Designing a minibinder against a Pseudomonas DUF6966 protein

The target is a DUF6966 domain-containing protein from Pseudomonas. Its site spans a helical surface and neighbouring loops, mixing aspartates with basic, aliphatic and aromatic side chains.

Target sequence: MNNYESAVLVLEEMATLLDMAGIRDWAEGLRRVGSYSESEATVLYSAVLRMYGGSGSLSDIVLYHDGKLLKAENDRFDELRSKLYLICR

Starting binder, 67 residues: PEEVREYHREQFFRKTKAFVERVEALRAAGELTPAVLREQVRDLLAVLSAEGRRLFRRDFPEYYLAQ

Folding the sequences together gives this model.
């Protein structure tokens, strides 16, 4: 599986976790970025990288359900977030 | 809010432990240059939360100032 295909799959799994936690604006944003074609991969990577590192960025997201922190889902989301950065950097 | 801070702190310790292990492995392999170290710091800071970046400045000031 090439880097583009990996990034798209990671974006979709992250978006699914965000929807589950009710963070729908971020989920929609990740899916929109994931809709770039393989020929547009450089645009996809650049769009992803702009989401990291700032206050209130992708790096700050914590997943909740009914006021409770979702430990396992946060651990998976953090794993995907780190992997996505490394794919796109 | 306390649960969130605890989670971010846990992730900070986990990620900085892995960072130190990676840097030491690169050093042992003779592959740790200033440029490679800067890349490792950049990559860590990108995936830390704002709280994690604050703790990084506190606990690893020499690396933070190199950025």
């Amino acid at each position: 599986m090439n880097n583009y295909e990996s990034a798209v799959l990671v974006l979709e799994e992250m978006a699914t976790l965000l929807d589950m936690a009710g963070i729908r604006d971020w989920a929609e944003g990740l899916r929109r970025v994931g809709s770039y074609s393989e020929s547009e991969a450089t645009v996809l990577y650049s769009a992803v990288l702009r989401m990291y590192g700032g206050s209130g960025s992708l790096s700050d997201i914590v997943l909740y359900h009914d006021g409770k922190l979702l430990k396992a889902e946060n651990d998976r989301f953090d794993e995907l977030r780190s992997k996505l950065y490394l794919i796109c950097r | 809010p306390e649960e969130v801070r605890e989670y971010h702190r846990e992730q900070f310790f986990r990620k900085t432990k892995a960072f130190v292990e990676r840097v030491e492995a690169l050093r042992a392999a003779g592959e740790l240059t200033p440029a490679v170290l800067r890349e490792q710091v950049r990559d860590l800071l990108a995936v830390l939360s704002a709280e994690g970046r604050r703790l990084f400045r506190r606990d690893f000031p020499e690396y933070y100032l190199a950025q």

The binder's first helix lies against target V62, Y64 and L69 and reaches K71, N74, D75 and D78. Its second helix rests on target Y85, and its third meets target G53 and D60. All structures and binding changes here come from a model's predictions, not from measurement. Each trial mutates the best design so far, called the parent.

Trial 1, E3→D/K15→Y, is predicted to bind much worse. In the first helix, the shorter D3 loses contact with target L69. Y15 replaces a salt bridge to target D78 with a hydrogen bond and leans on target V62 and N74. The whole binder also sits differently, so neither local change can take the blame alone.

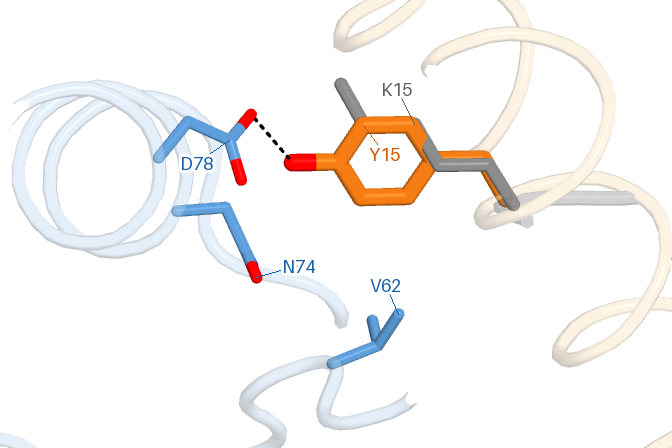
K15→Y near target V62, N74 and D78, with the old binder laid onto the new pose; the old side chain is gray, the new one orange and target residues blue. In every panel, a dashed line is a polar contact in that particular model; some don't hold up in repeat predictions, and the text doesn't count them.

Trial 2, V47→H, is predicted to destabilize the complex. Binder V47, in the second helix, sits against target S82 and Y85. Histidine keeps both and adds a hydrogen bond to S82, but binder Y7 loses its bond to the target D75 backbone and binder D43 stops packing against target R89. The larger ring may nudge the rest of the interface out of place.

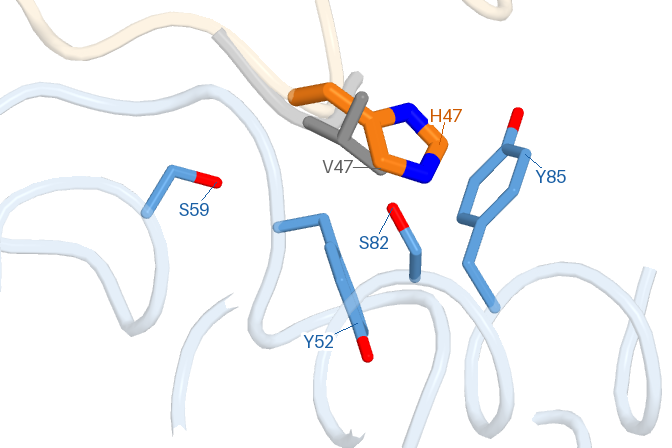
V47→H among target Y52, S59, S82 and Y85.

In trial 3, R14→N/R42→F, the modelled interface deteriorates. F42 removes a positive charge close to target R89, which gains a salt bridge with binder E39, but the new ring only grazes target Y85. N14 gives up the salt bridge to target D78. That loss plausibly outweighs the relieved repulsion, though the mutations are not tested apart.

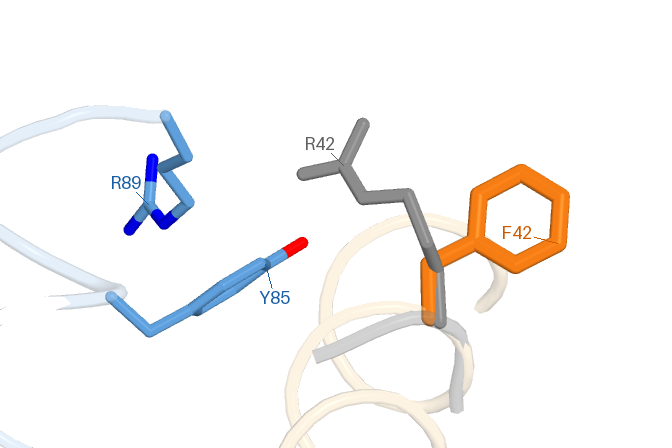
R42→F beside target Y85 and R89.

Trial 4, Y7→H/R53→N, is predicted to bind about as well as the parent and is not kept. H7 loses tyrosine's hydrogen bonds to target N74 and D75, yet lies against target V62, L69 and N74. N53 lets go of target G53. New hydrogen bonds from binder Q11 to target D78 and binder K15 to target S82 may compensate.

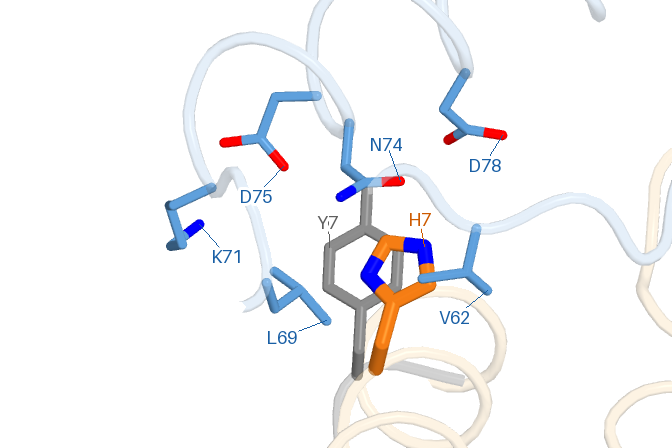
Y7→H with target V62, L69, K71, N74 and D75.

Trial 5, Q11→R, is predicted to stabilize the complex. Glutamine at this first-helix position only brushes target D75 and D78. Arginine packs along D78, forms a salt bridge with it and hydrogen bonds to the target S59 backbone. Its reach and charge appear to suit this acidic patch despite nearby target R81. Binder R14 also gains a salt bridge to target D75, while binder K15 and V47 pick up target S82 and Y52, respectively. This variant becomes the parent.

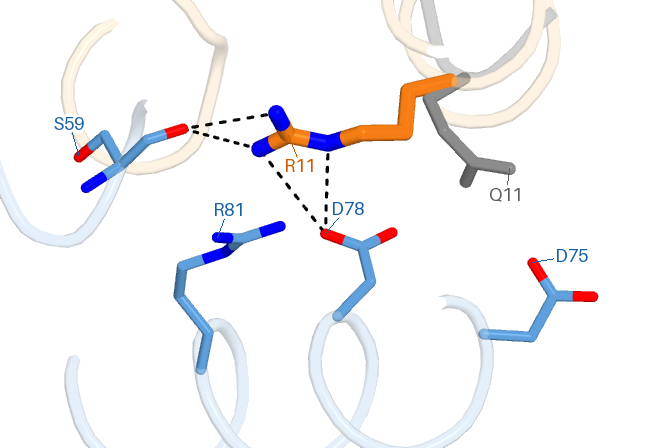
Q11→R with target S59, D75, D78 and R81.

Trial 6, R11→Q/K15→H, leaves predicted binding essentially unchanged, and the parent stays. Both positions exchange salt bridges to target D78 for hydrogen bonds while lying against it, and binder S49 meets target D60. Since undoing the arginine should cost something, the tie hints that histidine helps at position 15.

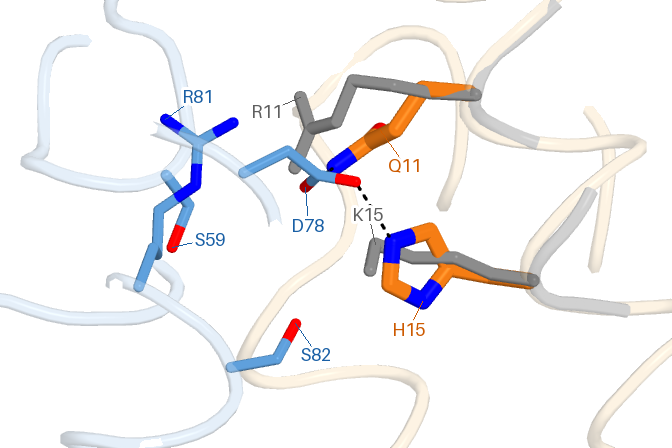
R11→Q/K15→H around target S59, D78, R81 and S82.

With V47→Y in trial 7, the design is predicted to bind worse. Tyrosine retains valine's packing with target Y52 and Y85 and extends to S82 and L86, but binder D43 loses its hydrogen bond to target Y85. As with histidine, a larger residue here seems to buy local contact at its neighbours' expense.

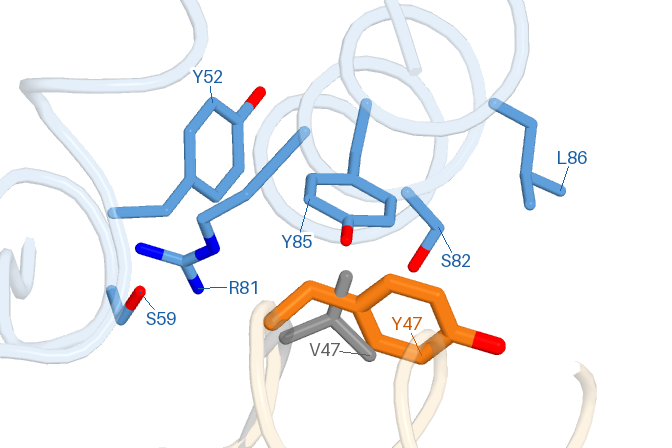
V47→Y among target Y52, S82, Y85 and L86.

Trial 8, R11→W/S49→Y, is predicted to destabilize the complex severely. In the parent, R11 holds target S59 and D78, while S49, in a loop, skims target S59 and D60. The variant cannot be placed reliably, so its contacts are unknown. Lost charge and added bulk are both possible causes.

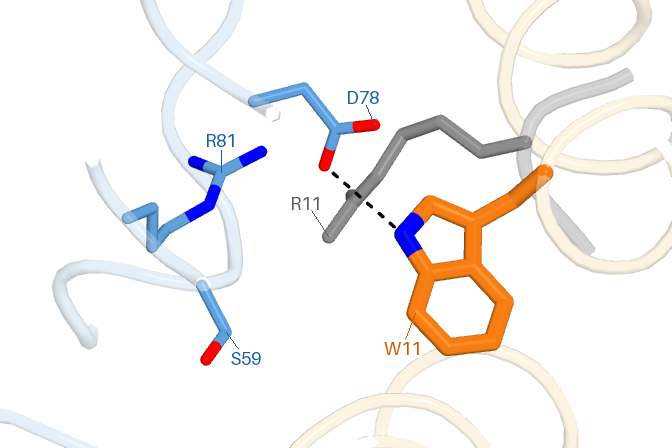
R11→W with target S59, D78 and R81.

In trial 9, H8→M/R53→Y, the modelled interface holds steady, and neither mutation is carried forward. M8 keeps histidine's contact with target V62 but not with D60, and Y53 loses arginine's hold on target G53. Together with trial 4, this suggests that binder R53 contributes little.

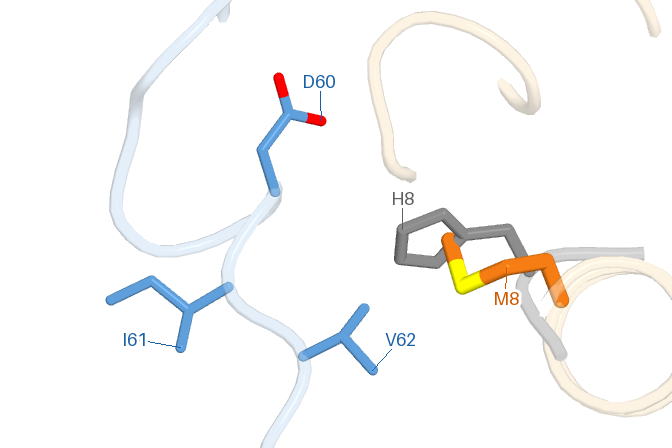
H8→M beside target D60, I61 and V62.

Trial 10, K15→H/A50→S, is predicted to bind better. H15 trades lysine's salt bridge to target D78 and bond to target S82 for packing and a hydrogen bond on D78. In the third helix, S50 keeps the backbone hydrogen bond to target D60 and adds another through its hydroxyl. Either donor could favor its aspartate, and both mutations pass into the new parent.

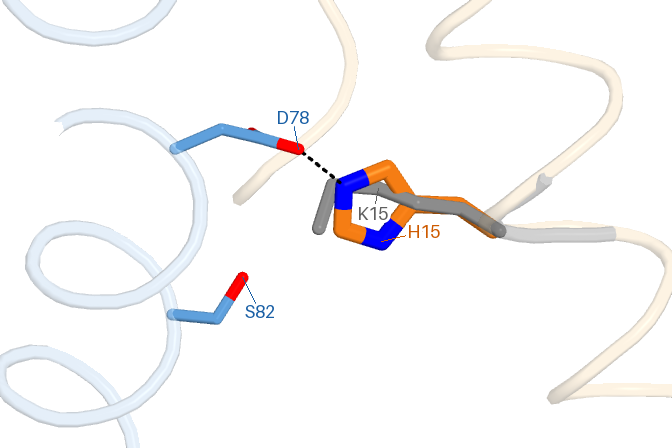
K15→H beside target D78 and S82.

Trial 11, P1→S, makes no appreciable difference to predicted binding. Neither proline nor serine at the binder's amino terminus has a lasting contact with the target. The parent keeps P1.

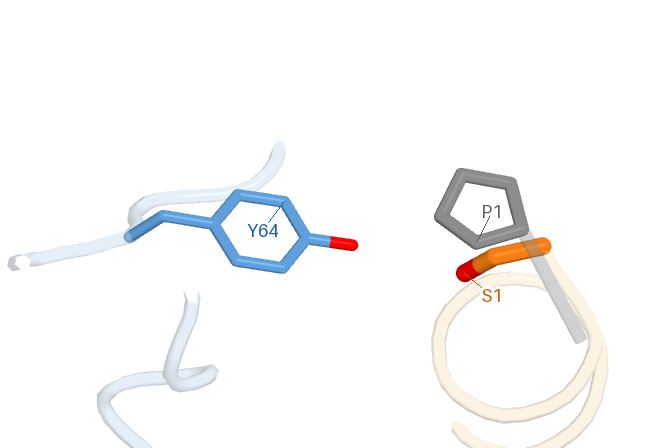
P1→S shown with target Y64.

For trial 12, S50→H, the complex is predicted to be about equally stable, so S50 stays. Histidine loses the side-chain hydrogen bond to target D60 but preserves the backbone one. The hydroxyl therefore looks dispensable, which points toward H15 as the source of the gain in trial 10 without proving it.

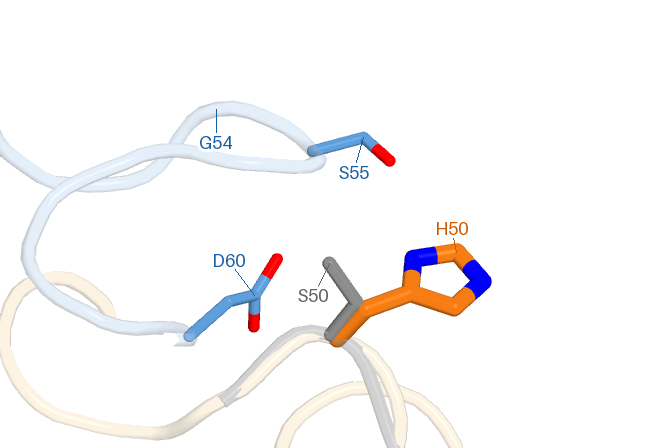
S50→H near target G54, S55 and D60.

In trial 13, E3→D/R11→E, the modelled interface deteriorates. D3 moves from target L69 to a hydrogen bond with target Y64. E11 forms a salt bridge with target R81, but loses the bond to target S59 and sets a negative charge beside target D78. Complementing D78 probably matters more than complementing R81, although D3 may share the cost.

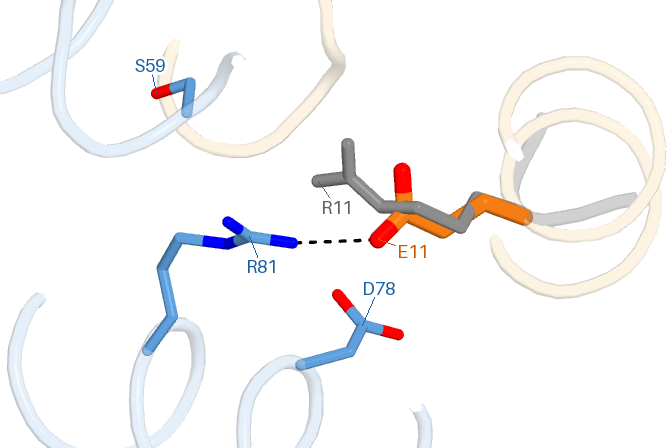
R11→E with target S59, D78 and R81.

Trial 14, R11→Y, is predicted to bind far worse. Tyrosine hydrogen bonds to target D75 and still touches D78, but the salt bridge and the bond to target S59 disappear. Binder Y7 also loses target K71 and its bonds to the N74 and D75 backbone. This lone mutation suggests that a bulky ring at position 11 both fails to replace arginine and dislodges Y7, one helical turn away.

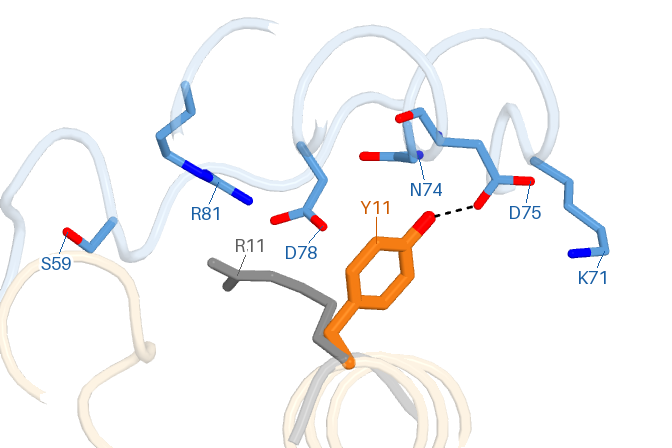
R11→Y with target S59, K71, N74, D75 and D78.

In trial 15, V4→A/Y64→W, the modelled interface improves. Where binder V4 packs against target Y64, A4 hydrogen bonds to it through the backbone, perhaps because a smaller side chain allows a closer approach. Binder A46 gains a backbone bond with target G53. The binder's own position 64, in its fourth helix, has no persistent target contact before or after, though an indirect effect remains possible. Both mutations join the parent.

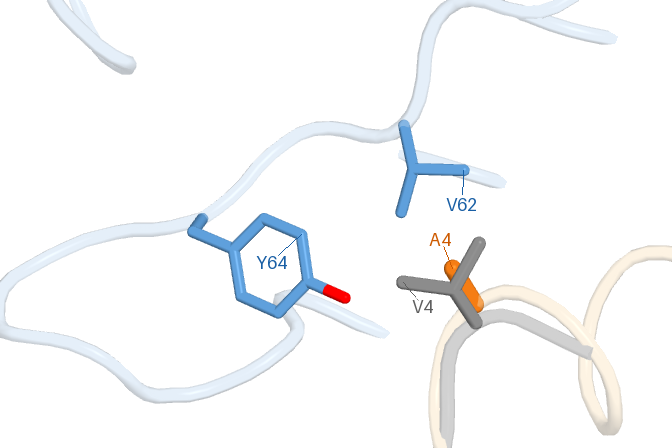
V4→A beside target V62 and Y64.

Trial 16, Y7→Q/D43→A, is predicted to destabilize the complex greatly. Q7 still touches target L69 and N74 but lacks tyrosine's hydrogen bonds, and neighbouring binder H8 comes away from target D60 and V62. A43 stays against target Y85 but loses the hydrogen bond to it and the salt bridge to target R89. Loosening both helices together may explain the size of the drop.

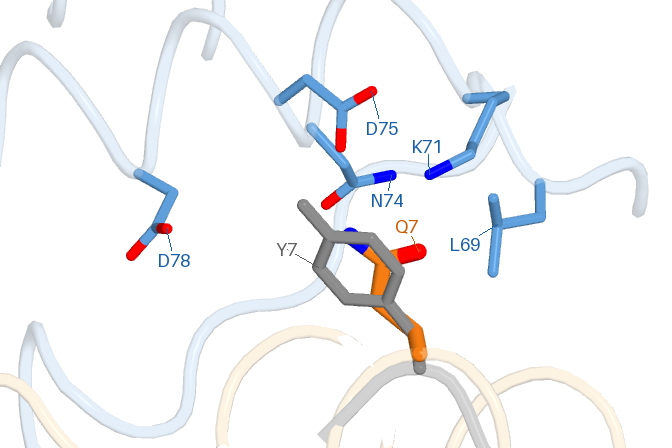
Y7→Q with target L69, K71, N74 and D75.

With E3→K/Y7→R in trial 17, the design is predicted to bind much worse. The parent's E3 and Y7 both rest on target L69, and Y7 also lies along target K71. No dependable arrangement emerges for the variant, so contacts cannot explain the result. Added positive charge near K71 is one possible cause, and loss of the ring another.

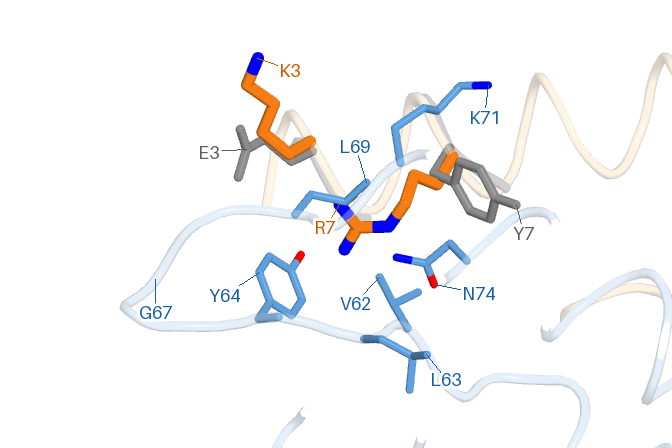
E3→K/Y7→R laid onto the earlier design's pose, near target Y64, L69, K71 and N74.

In trial 18, R11→Q/V47→G, the modelled interface deteriorates sharply. Q11 reduces the salt bridge with target D78 to a hydrogen bond. G47 abandons target Y52 and Y85, while binder D43 and A46 lose their bonds to target Y85 and G53, respectively. Because Q11 alongside H15 is tolerated in trial 6, glycine is the likelier cause: it has no side chain to pack and tends to weaken helices.

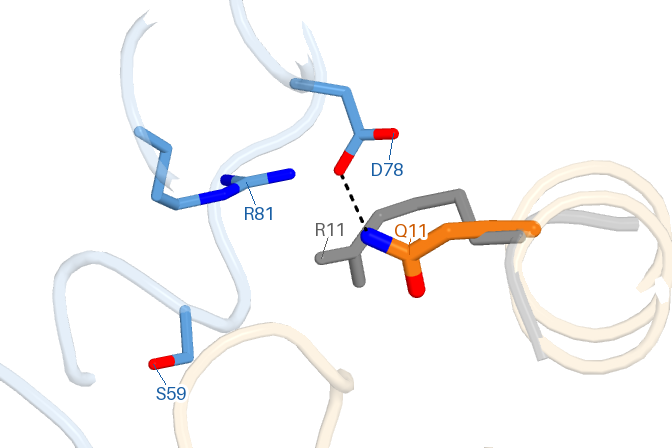
R11→Q with target S59, D78 and R81.

The best design overall comes from trial 15 and carries V4→A/Q11→R/K15→H/A50→S/Y64→W. Its interface is modelled with confidence, and it is predicted to bind far better than the start.

Final sequence: PEEAREYHRERFFRHTKAFVERVEALRAAGELTPAVLREQVRDLLAVLSSEGRRLFRRDFPEYWLAQ

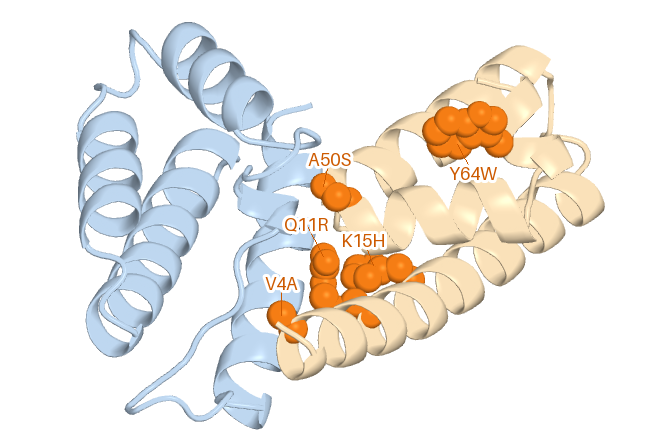
The whole final complex, with the target pale blue, the binder pale orange and side chains that differ from the start as orange spheres.

The predictions favor a first helix that surrounds target D78 with positive charge and hydrogen-bond donors, from binder positions 11, 14 and 15. Arginine at 11 has the clearest support, while variants with an aromatic or acidic residue there fare worse. Arginine at 14, histidine at 15 and a small residue at 4 are favored on the evidence of paired mutations. Binder position 7 appears to want a polar ring, tyrosine or histidine, against target L69 and N74, and added positive charge near target K71 looks best avoided.

On the second helix, the predictions favor a compact hydrophobic residue such as valine at 47, facing target Y52 and Y85, over either a ring or glycine. Aspartate at 43 is probably worth keeping for target Y85 and R89. Binder positions 1, 8, 50 and 53 tolerate the substitutions tried. Throughout, the predictions count against bulky side chains that add contacts of their own while disturbing those of binder Y7 or D43.